Scientist: The target is a YARHG domain-containing protein from Hyphomicrobiales: MPRLLMISLCLSLSTAPAFAQALCDEMWAERNAIYFDAGYCFKTTRAKAAFGDNADCRYDNIADVPLTARNRADIADILQRERSAGCPR

The starting binder is a nanobody: QVQLVESGGGLVQAGGSLRLSCVVSGSIDNVDSYGWYRQAPGKQRELVAAIFGGSVIYYVDSVKGRFTISKDNAKKTVYLQMNSLKPEDTADYFCNLKFRRGGYRDVWGQGTQVTVSS

Computed backbone of the complex, before any changes:
């Protein structure tokens, strides 16, 4: 009896490939715009370059940044979407 | 129903300028961000410029100093002024609005082609 070829159905439940870089860059910028508006002094070269090189920042420690409840909810939502898209930290 | 219509694309020589416009039909009261994106053939769509939270302006590094995003709330229009254009800026340019209140929602325009010749 010839063995039937087992077609390994690779269930590539590929998540539709995110346009991951563009999506991740946008979410990164959106999240950091909230911190920028609240006066956070960025630590990374990328964030400083993107948001005016810390010219007018006020808070060196992220714990001291006066985020509103709306700010925190928006950041949490954006972070969840970054995680779901597989964005780098 | 929010709809976006881009215009102002075209063919321009390197070093030239174009101004893109994005006219919004529908309400802009709850817009969380305005954005311009571009997509070159065979490439992923990328963020070019954005206005976040009504006033925070962001540019990707490759366009800083050359491109300016602005908005006119009375005309419900978002602009992208593109100066010192390079062949590398050749792409379809898309306007985007994002809303967070009442659940996350994206709105996209149809795009306008920009072609920069040497």
């Amino acid at each position: 009896m010839p063995r039937l070829l087992m077609i390994s159905l690779c269930l590539s439940l590929s998540t539709a490939p995110a346009f991951a870089q563009a999506l991740c860059d946008e979410m990164w910028a959106e999240r950091n715009a909230i911190y920028f508006d609240a006066g956070y002094c960025f630590k990374t070269t990328r964030a400083k370059a993107a948001f005016g090189d810390n010219a007018d920042c006020r808070y060196d420690n992220i714990a001291d940044v006066p985020l509103t409840a709306r700010n925190r909810a928006d950041i949490a939502d954006i972070l969840q979407r970054e995680r779901s898209a597989g964005c780098p930290r | 129903q929010v709809q976006l219509v881009e215009s102002g694309g075209g063919l321009v020589q390197a070093g030239g300028s174009l101004r893109l416009s994005c006219v919004v039909s529908g309400s802009i009261d709850n817009v969380d961000s305005y954005g311009w994106y571009r997509q070159a053939p065979g490439k992923q769509r990328e963020l070019v410029a954005a206005i976040f939270g009504g006033s925070v302006i962001y540019y990707v590094d490759s366009v800083k100093g050359r491109f300016t995003i602005s908005k006119d709330n009375a005309k419900k229009t978002v602009y992208l002024q593109m100066n010192s254009l390079k062949p590398e800026d050749t792409a379809d340019y898309f306007c985007n609005l994002k809303f967070r209140r009442g659940g996350y929602r994206d709105v996209w325009g149809q795009g306008t082609q920009v072609t920069v010749s040497s």

How does it sit?

Colleague: The structures and every shift in binding are computed, not measured. Numbering is sequential, not by an antibody scheme. In the binder's CDR2 loop, Phe52, Val56 and Tyr58 cover a largely nonpolar helical patch including target Ala29, Ala33, Phe36 and Phe51. In CDR3, Lys98 pairs with target Glu26, and Arg100 with target Glu30 and Asp77. CDR1's Asp32 pairs with target Arg70. This design is our first template, the one we mutate.

Scientist: Is the binder improved by phenylalanine 52 to asparagine with arginine 100 to asparagine? Phe52 rests on target Ala29, Glu30 and Ala33; Arg100 makes those salt bridges.

Colleague: It appears not; predicted binding worsens sharply, and no reliable pose emerges. Losing nonpolar cover and charge pairing together may explain it.

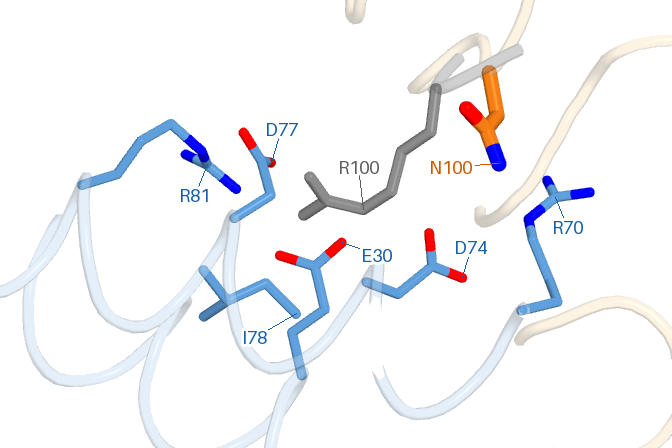
Arginine 100 to asparagine, overlaid on the template's pose, with the old side chain gray, the new orange, and target residues including Glu30 and Asp77 blue. Here and below, any dashes link polar atoms that lie close in one sampled model; the description keeps to bonds found in a majority of the models.

Scientist: Is binding diminished by glycine 54 to glutamate with arginine 101 to glycine? Gly54 has no stable contact, and Arg101 sits near like-charged target Arg70.

Colleague: Yes, in the prediction. Neither newcomer holds a contact, while Asp32 loses target Arg70 and Tyr58 loses target Phe51. The loops may shift.

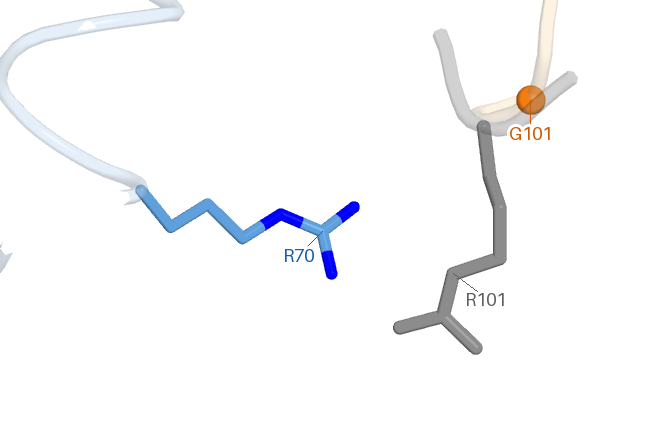
Arginine 101 to glycine, beside target Arg70.

Scientist: Val56 nestles among target Ala33, Phe36, Asp37 and Phe51. Does valine 56 to aspartate, with phenylalanine 52 to tyrosine, make the binder stick better?

Colleague: No, modelled binding is much worse, with no dependable pose. Aspartate would probably bury a charge beside the target's acidic Asp37.

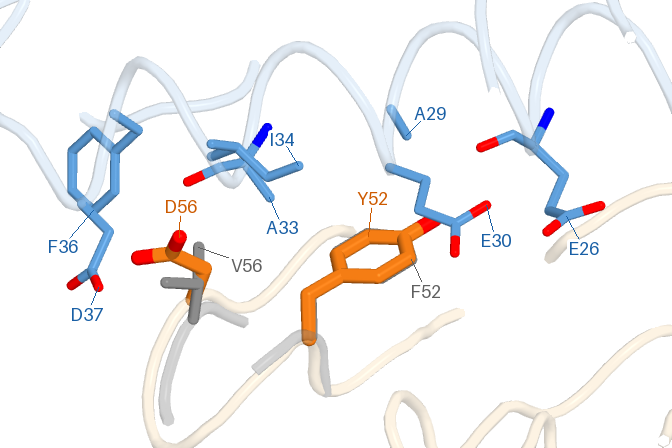
Phenylalanine 52 to tyrosine and valine 56 to aspartate, overlaid near target Ala33 and Asp37.

Scientist: Tyr58 lies against target Ala29, Ala50 and Phe51. Is the binder improved by tyrosine 58 to asparagine with valine 56 to glycine?

Colleague: Apparently not; predicted binding falls steeply and the placement is uncertain. Both substitutions remove carbon that probably shields target Phe51 from water.

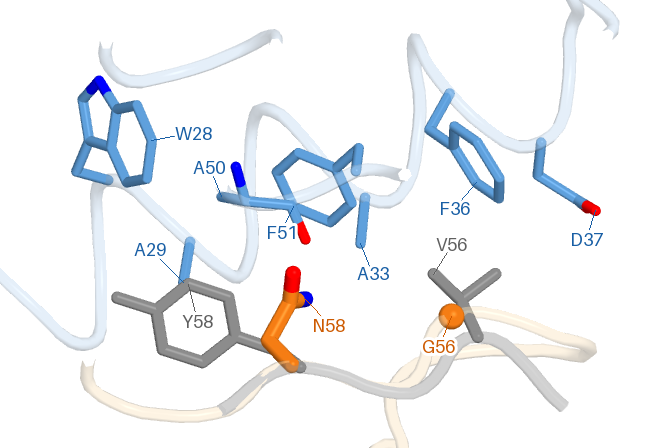
Tyrosine 58 to asparagine and valine 56 to glycine, overlaid near target Phe36 and Phe51.

Scientist: Phe52 and Val56 share target Ala33. Is binding diminished by phenylalanine 52 to tyrosine with valine 56 to asparagine?

Colleague: Yes, greatly, the prediction says, and no clear pose remains. Asparagine is neutral, so charge alone seems insufficient to explain the aspartate mutant. Polarity at 56 or tyrosine's hydroxyl could account for both.

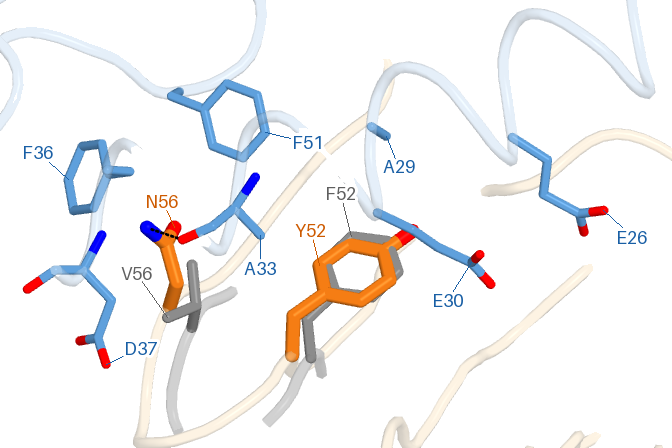
Valine 56 to asparagine and phenylalanine 52 to tyrosine, near target Ala33 and Phe36.

Scientist: Do valine 56 to serine and tyrosine 58 to lysine, replacing residues that meet target Phe51, tighten binding?

Colleague: No, expected binding is far weaker, with contacts unresolved. A small hydroxyl and a charged amine likely suit this greasy patch poorly.

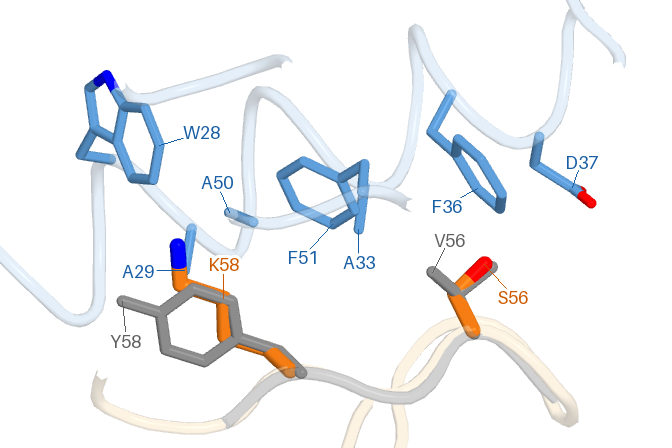
Tyrosine 58 to lysine and valine 56 to serine, overlaid near target Ala50 and Phe51.

Scientist: Is the binder improved by arginine 101 to phenylalanine with tyrosine 104 to arginine? Arg101 neighbours target Arg70; Tyr104 leans on target Arg81.

Colleague: It appears so; predicted binding improves, and this mutant becomes the template. Arg104 forms a salt bridge with target Glu30, despite nearby Arg81, and Arg100 gains one with target Asp74. Phe101 has no settled contact. New pairing and relieved repulsion from target Arg70 may both contribute.

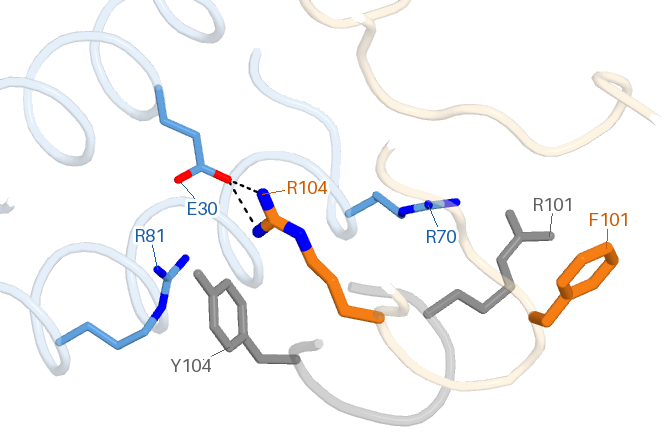
Tyrosine 104 to arginine and arginine 101 to phenylalanine, with target Glu30, Arg70 and Arg81.

Scientist: Is binding diminished by valine 56 to phenylalanine with lysine 98 to histidine? Val56 abuts target Phe36 and Phe51, while Lys98 now only grazes target Glu26.

Colleague: Yes, computed binding drops heavily, without a trustworthy pose. The ring may be too large for valine's niche, though histidine could contribute.

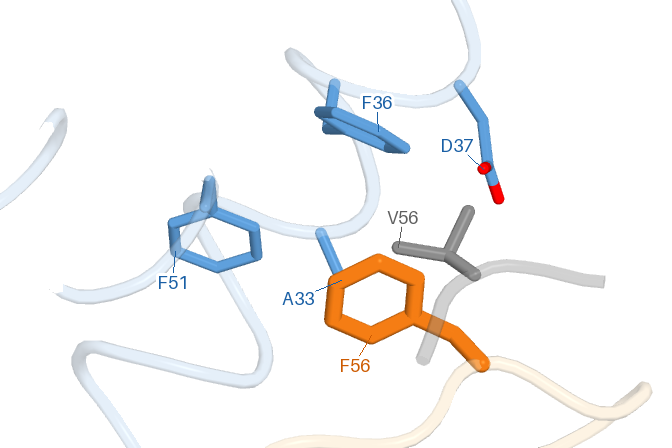
Valine 56 to phenylalanine, among target Ala33, Phe36, Asp37 and Phe51.

Scientist: Does phenylalanine 52 to arginine with serine 55 to methionine strengthen the hold? Phe52 covers target Ala29 and Ala33; Ser55 brushes target Asp37.

Colleague: No, it is predicted to weaken greatly, leaving the pose undefined. Despite nearby acids, those alanines probably favor a nonpolar partner.

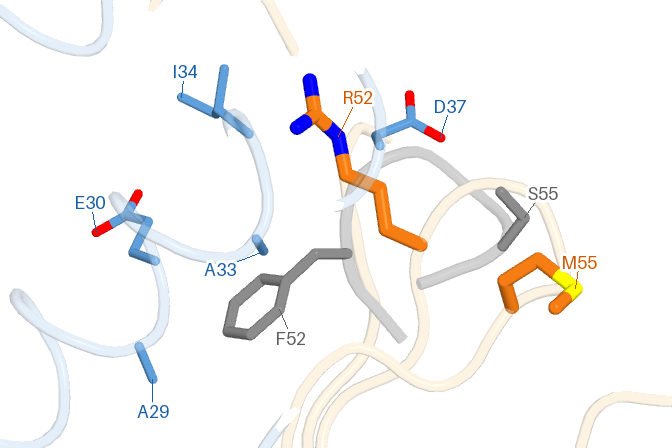
Phenylalanine 52 to arginine and serine 55 to methionine, overlaid near target Ala33 and Asp37.

Scientist: Is the binder improved by phenylalanine 52 to leucine with tyrosine 58 to arginine? Both rings touch target Ala29.

Colleague: It seems not; modelled binding is far worse, with no convincing pose. Flat rings may matter here, but leucine's effect cannot be separated from arginine's.

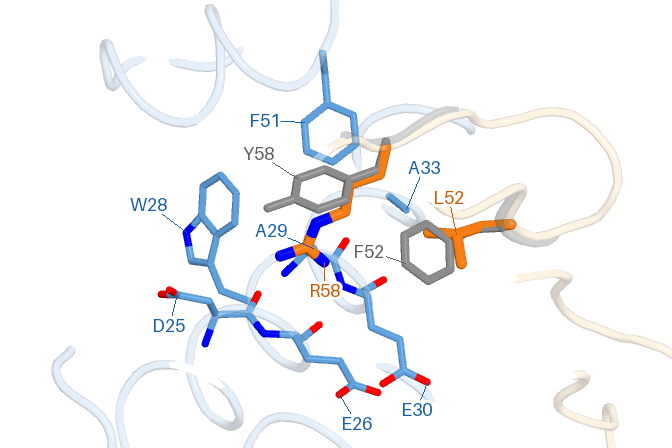
Tyrosine 58 to arginine and phenylalanine 52 to leucine, overlaid near target Ala29 and Phe51.

Scientist: Phe52 covers the same alanines, while Arg100 now lies against target Arg70 and pairs with target Asp74. Is binding diminished by phenylalanine 52 to methionine with arginine 100 to aspartate?

Colleague: Yes, severely, by prediction, and the contacts are uncertain. The ring is gone, and aspartate could repel target Asp74.

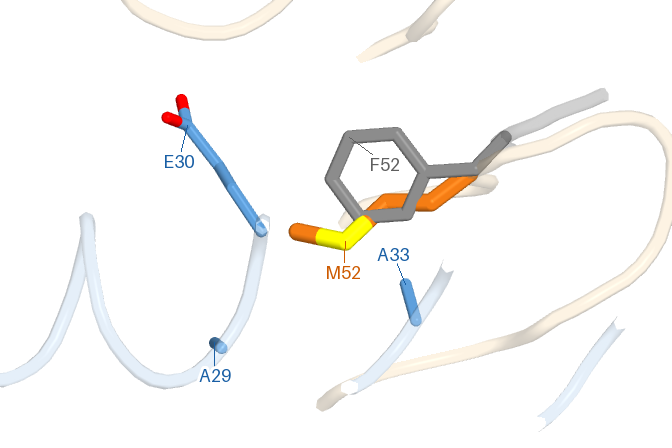
Phenylalanine 52 to methionine, with target Ala29, Glu30 and Ala33.

Scientist: Does glycine 54 to glutamate with arginine 104 to tyrosine make it stick better? Gly54 has no regular partner; Arg104 pairs with target Glu30.

Colleague: No, predicted binding is much worse. Glu54 finds no lasting partner, and Tyr104 merely skims target Glu30, Asp77 and Arg81. A lost salt bridge and a more negative binder plausibly suit this acidic surface badly.

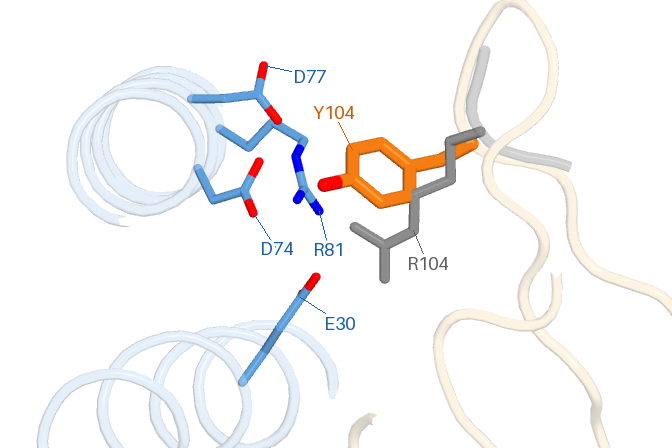
Arginine 104 to tyrosine, with target Glu30, Asp74, Asp77 and Arg81.

Scientist: Returning to the residues on target Ala33 and Asp74, is the binder improved by phenylalanine 52 to methionine with arginine 100 to serine?

Colleague: It appears not; computed binding plunges, with no firm pose. Serine is uncharged, so losing the ring, the salt bridge or both may suffice without repulsion.

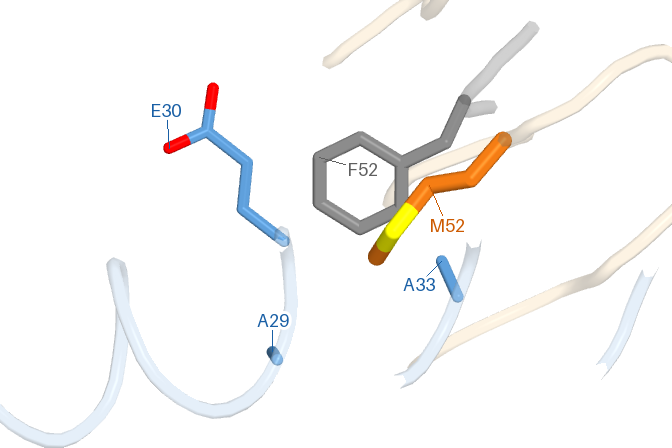
Phenylalanine 52 to methionine, beside target Ala29, Glu30 and Ala33.

Scientist: Is binding diminished by glycine 53 to leucine with glycine 102 to serine? Neither glycine consistently touches the target.

Colleague: No; it is predicted to be enhanced, and both substitutions join the template. Leu53 settles against target Ile34 and Asp37, while Ser102 makes no stable contact. Leucine plausibly extends the nonpolar interface, though serine could influence its loop's shape.

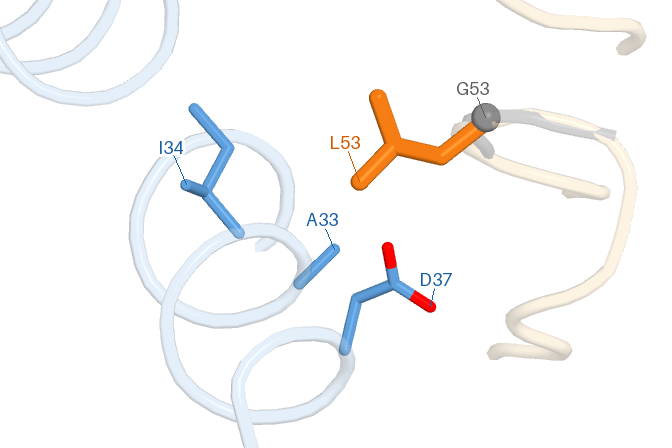
Glycine 53 to leucine, with target Ala33, Ile34 and Asp37.

Scientist: With Leu53 so placed and Arg104 paired to target Glu30, does leucine 53 to tyrosine with arginine 104 to tyrosine strengthen binding?

Colleague: No, modelled binding worsens. Tyr53 hydrogen-bonds to target Glu30's backbone and contacts target Ala33 and Ile34, but Tyr104 scarcely reaches target Asp74. The losses may outweigh those new contacts.

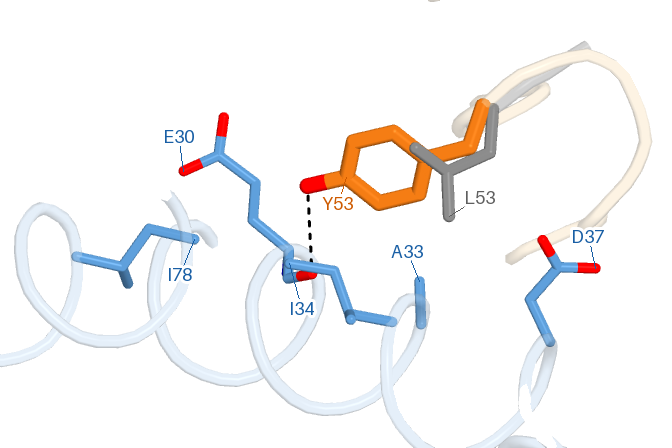
Leucine 53 to tyrosine, near target Glu30, Ala33 and Ile34.

Scientist: Is the binder improved by valine 56 to leucine with isoleucine 57 to tyrosine? Val56 occupies its niche by target Phe36; Ile57 grazes target Ala50 and Phe51.

Colleague: Apparently not; expected binding is far poorer, and the pose is unreliable. Even leucine may fit the niche badly, although Tyr57 could also disturb the loop.

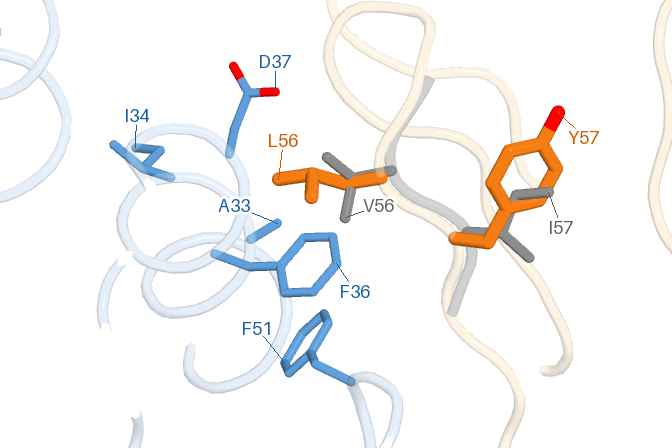
Valine 56 to leucine and isoleucine 57 to tyrosine, overlaid near target Phe36 and Phe51.

Scientist: Is binding diminished by serine 55 to threonine with tyrosine 58 to asparagine? Ser55 lightly touches target Asp37; Tyr58 covers target Ala29, Ala50 and Phe51.

Colleague: Yes, predicted binding falls sharply, with no credible pose. Threonine is the milder change, so I suspect the missing ring, without proof.

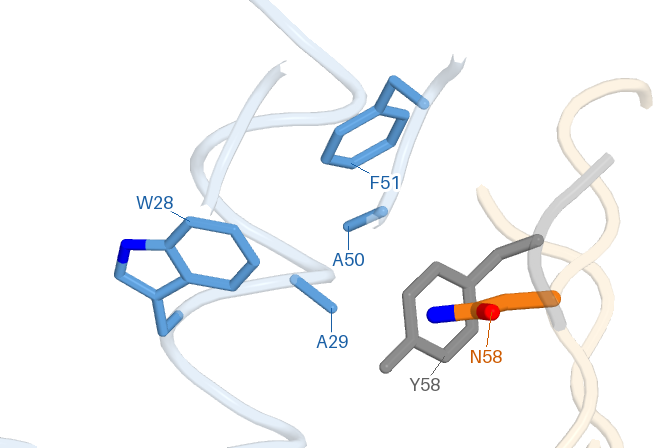
Tyrosine 58 to asparagine, with target Trp28, Ala29, Ala50 and Phe51.

Scientist: Does phenylalanine 52 to arginine with arginine 104 to glutamate make it stick better? Both existing residues contact target Glu30.

Colleague: No, computed binding is much weaker and the placement unresolved. Arginine probably covers the alanines poorly, while glutamate could repel target Glu30.

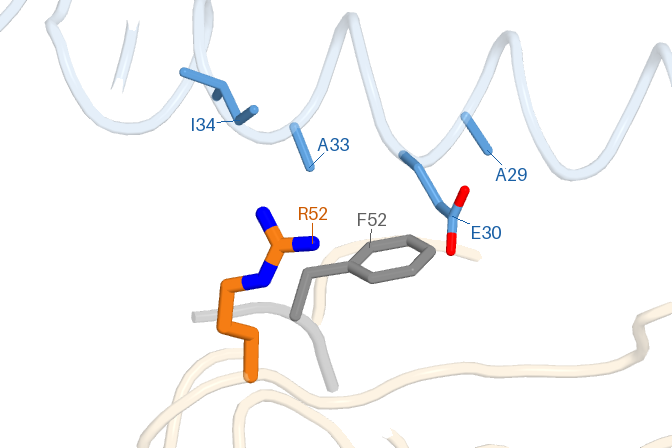
Phenylalanine 52 to arginine, overlaid near target Ala29, Glu30 and Ala33.

Scientist: Is the binder improved by valine 31 to alanine in CDR1 with arginine 105 to tyrosine in CDR3? Neither position has a persistent target contact.

Colleague: It appears so; predicted binding improves, and both are kept. Neither new residue engages the target steadily. However, Asp32 regains target Arg70 and Phe101 settles onto target Glu30 and Ile34, while Arg104 leaves target Glu30 and Arg81. The effect looks indirect, perhaps through loop rearrangement.

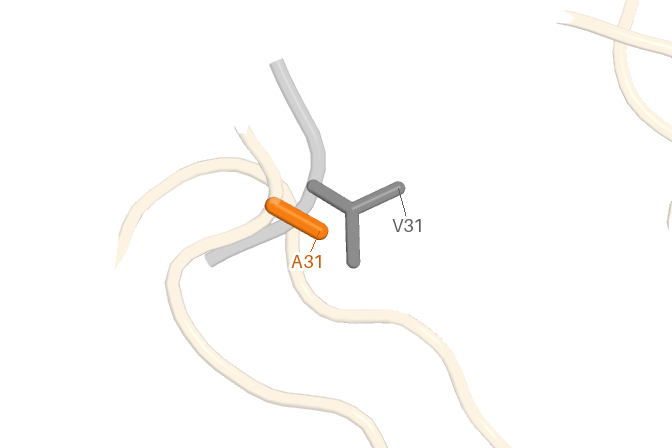
Valine 31 to alanine, with no target residue close enough to draw.

Scientist: Which design is best overall?

Colleague: That mutant, predicted to bind far better than the start, and with a confidently modelled interface: QVQLVESGGGLVQAGGSLRLSCVVSGSIDNADSYGWYRQAPGKQRELVAAIFLGSVIYYVDSVKGRFTISKDNAKKTVYLQMNSLKPEDTADYFCNLKFRFSGRYDVWGQGTQVTVSS

It carries Ala31, Leu53, Phe101, Ser102, Arg104 and Tyr105.

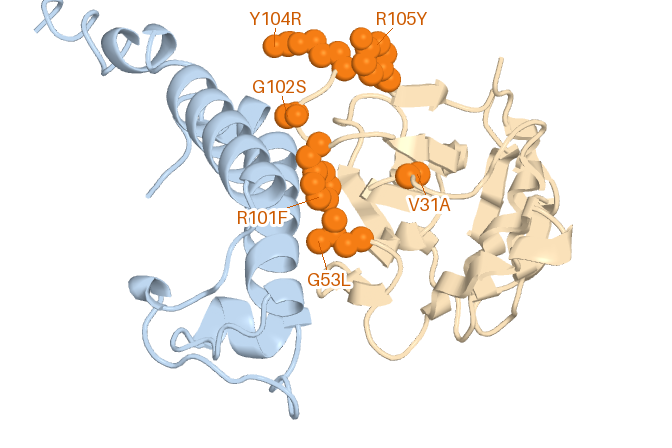
The final complex, with the target pale blue, the binder pale orange and side chains differing from the start as orange spheres.

Scientist: What does this target want from a binder?

Colleague: The predictions favor a close-fitting, nonpolar CDR2: Phe52 over target Ala29 and Ala33, compact Val56 against target Phe36 and Phe51, Tyr58's ring on target Ala50 and Phe51, and Leu53 reaching target Ile34.

Around that core, they favor complementary charges, with binder Asp32, Lys98 and Arg100 meeting target Arg70, Glu26 and Asp74 respectively. In the final model, Phe101 also covers target Ile34 and Ile78, and Ser102 hydrogen-bonds to target Asp74.

They argue against replacing the rings at 52 and 58, making 56 polar or changing its size, and adding acidic residues to CDR2 or CDR3. Since every mutant pairs two substitutions, each single-position preference remains an inference.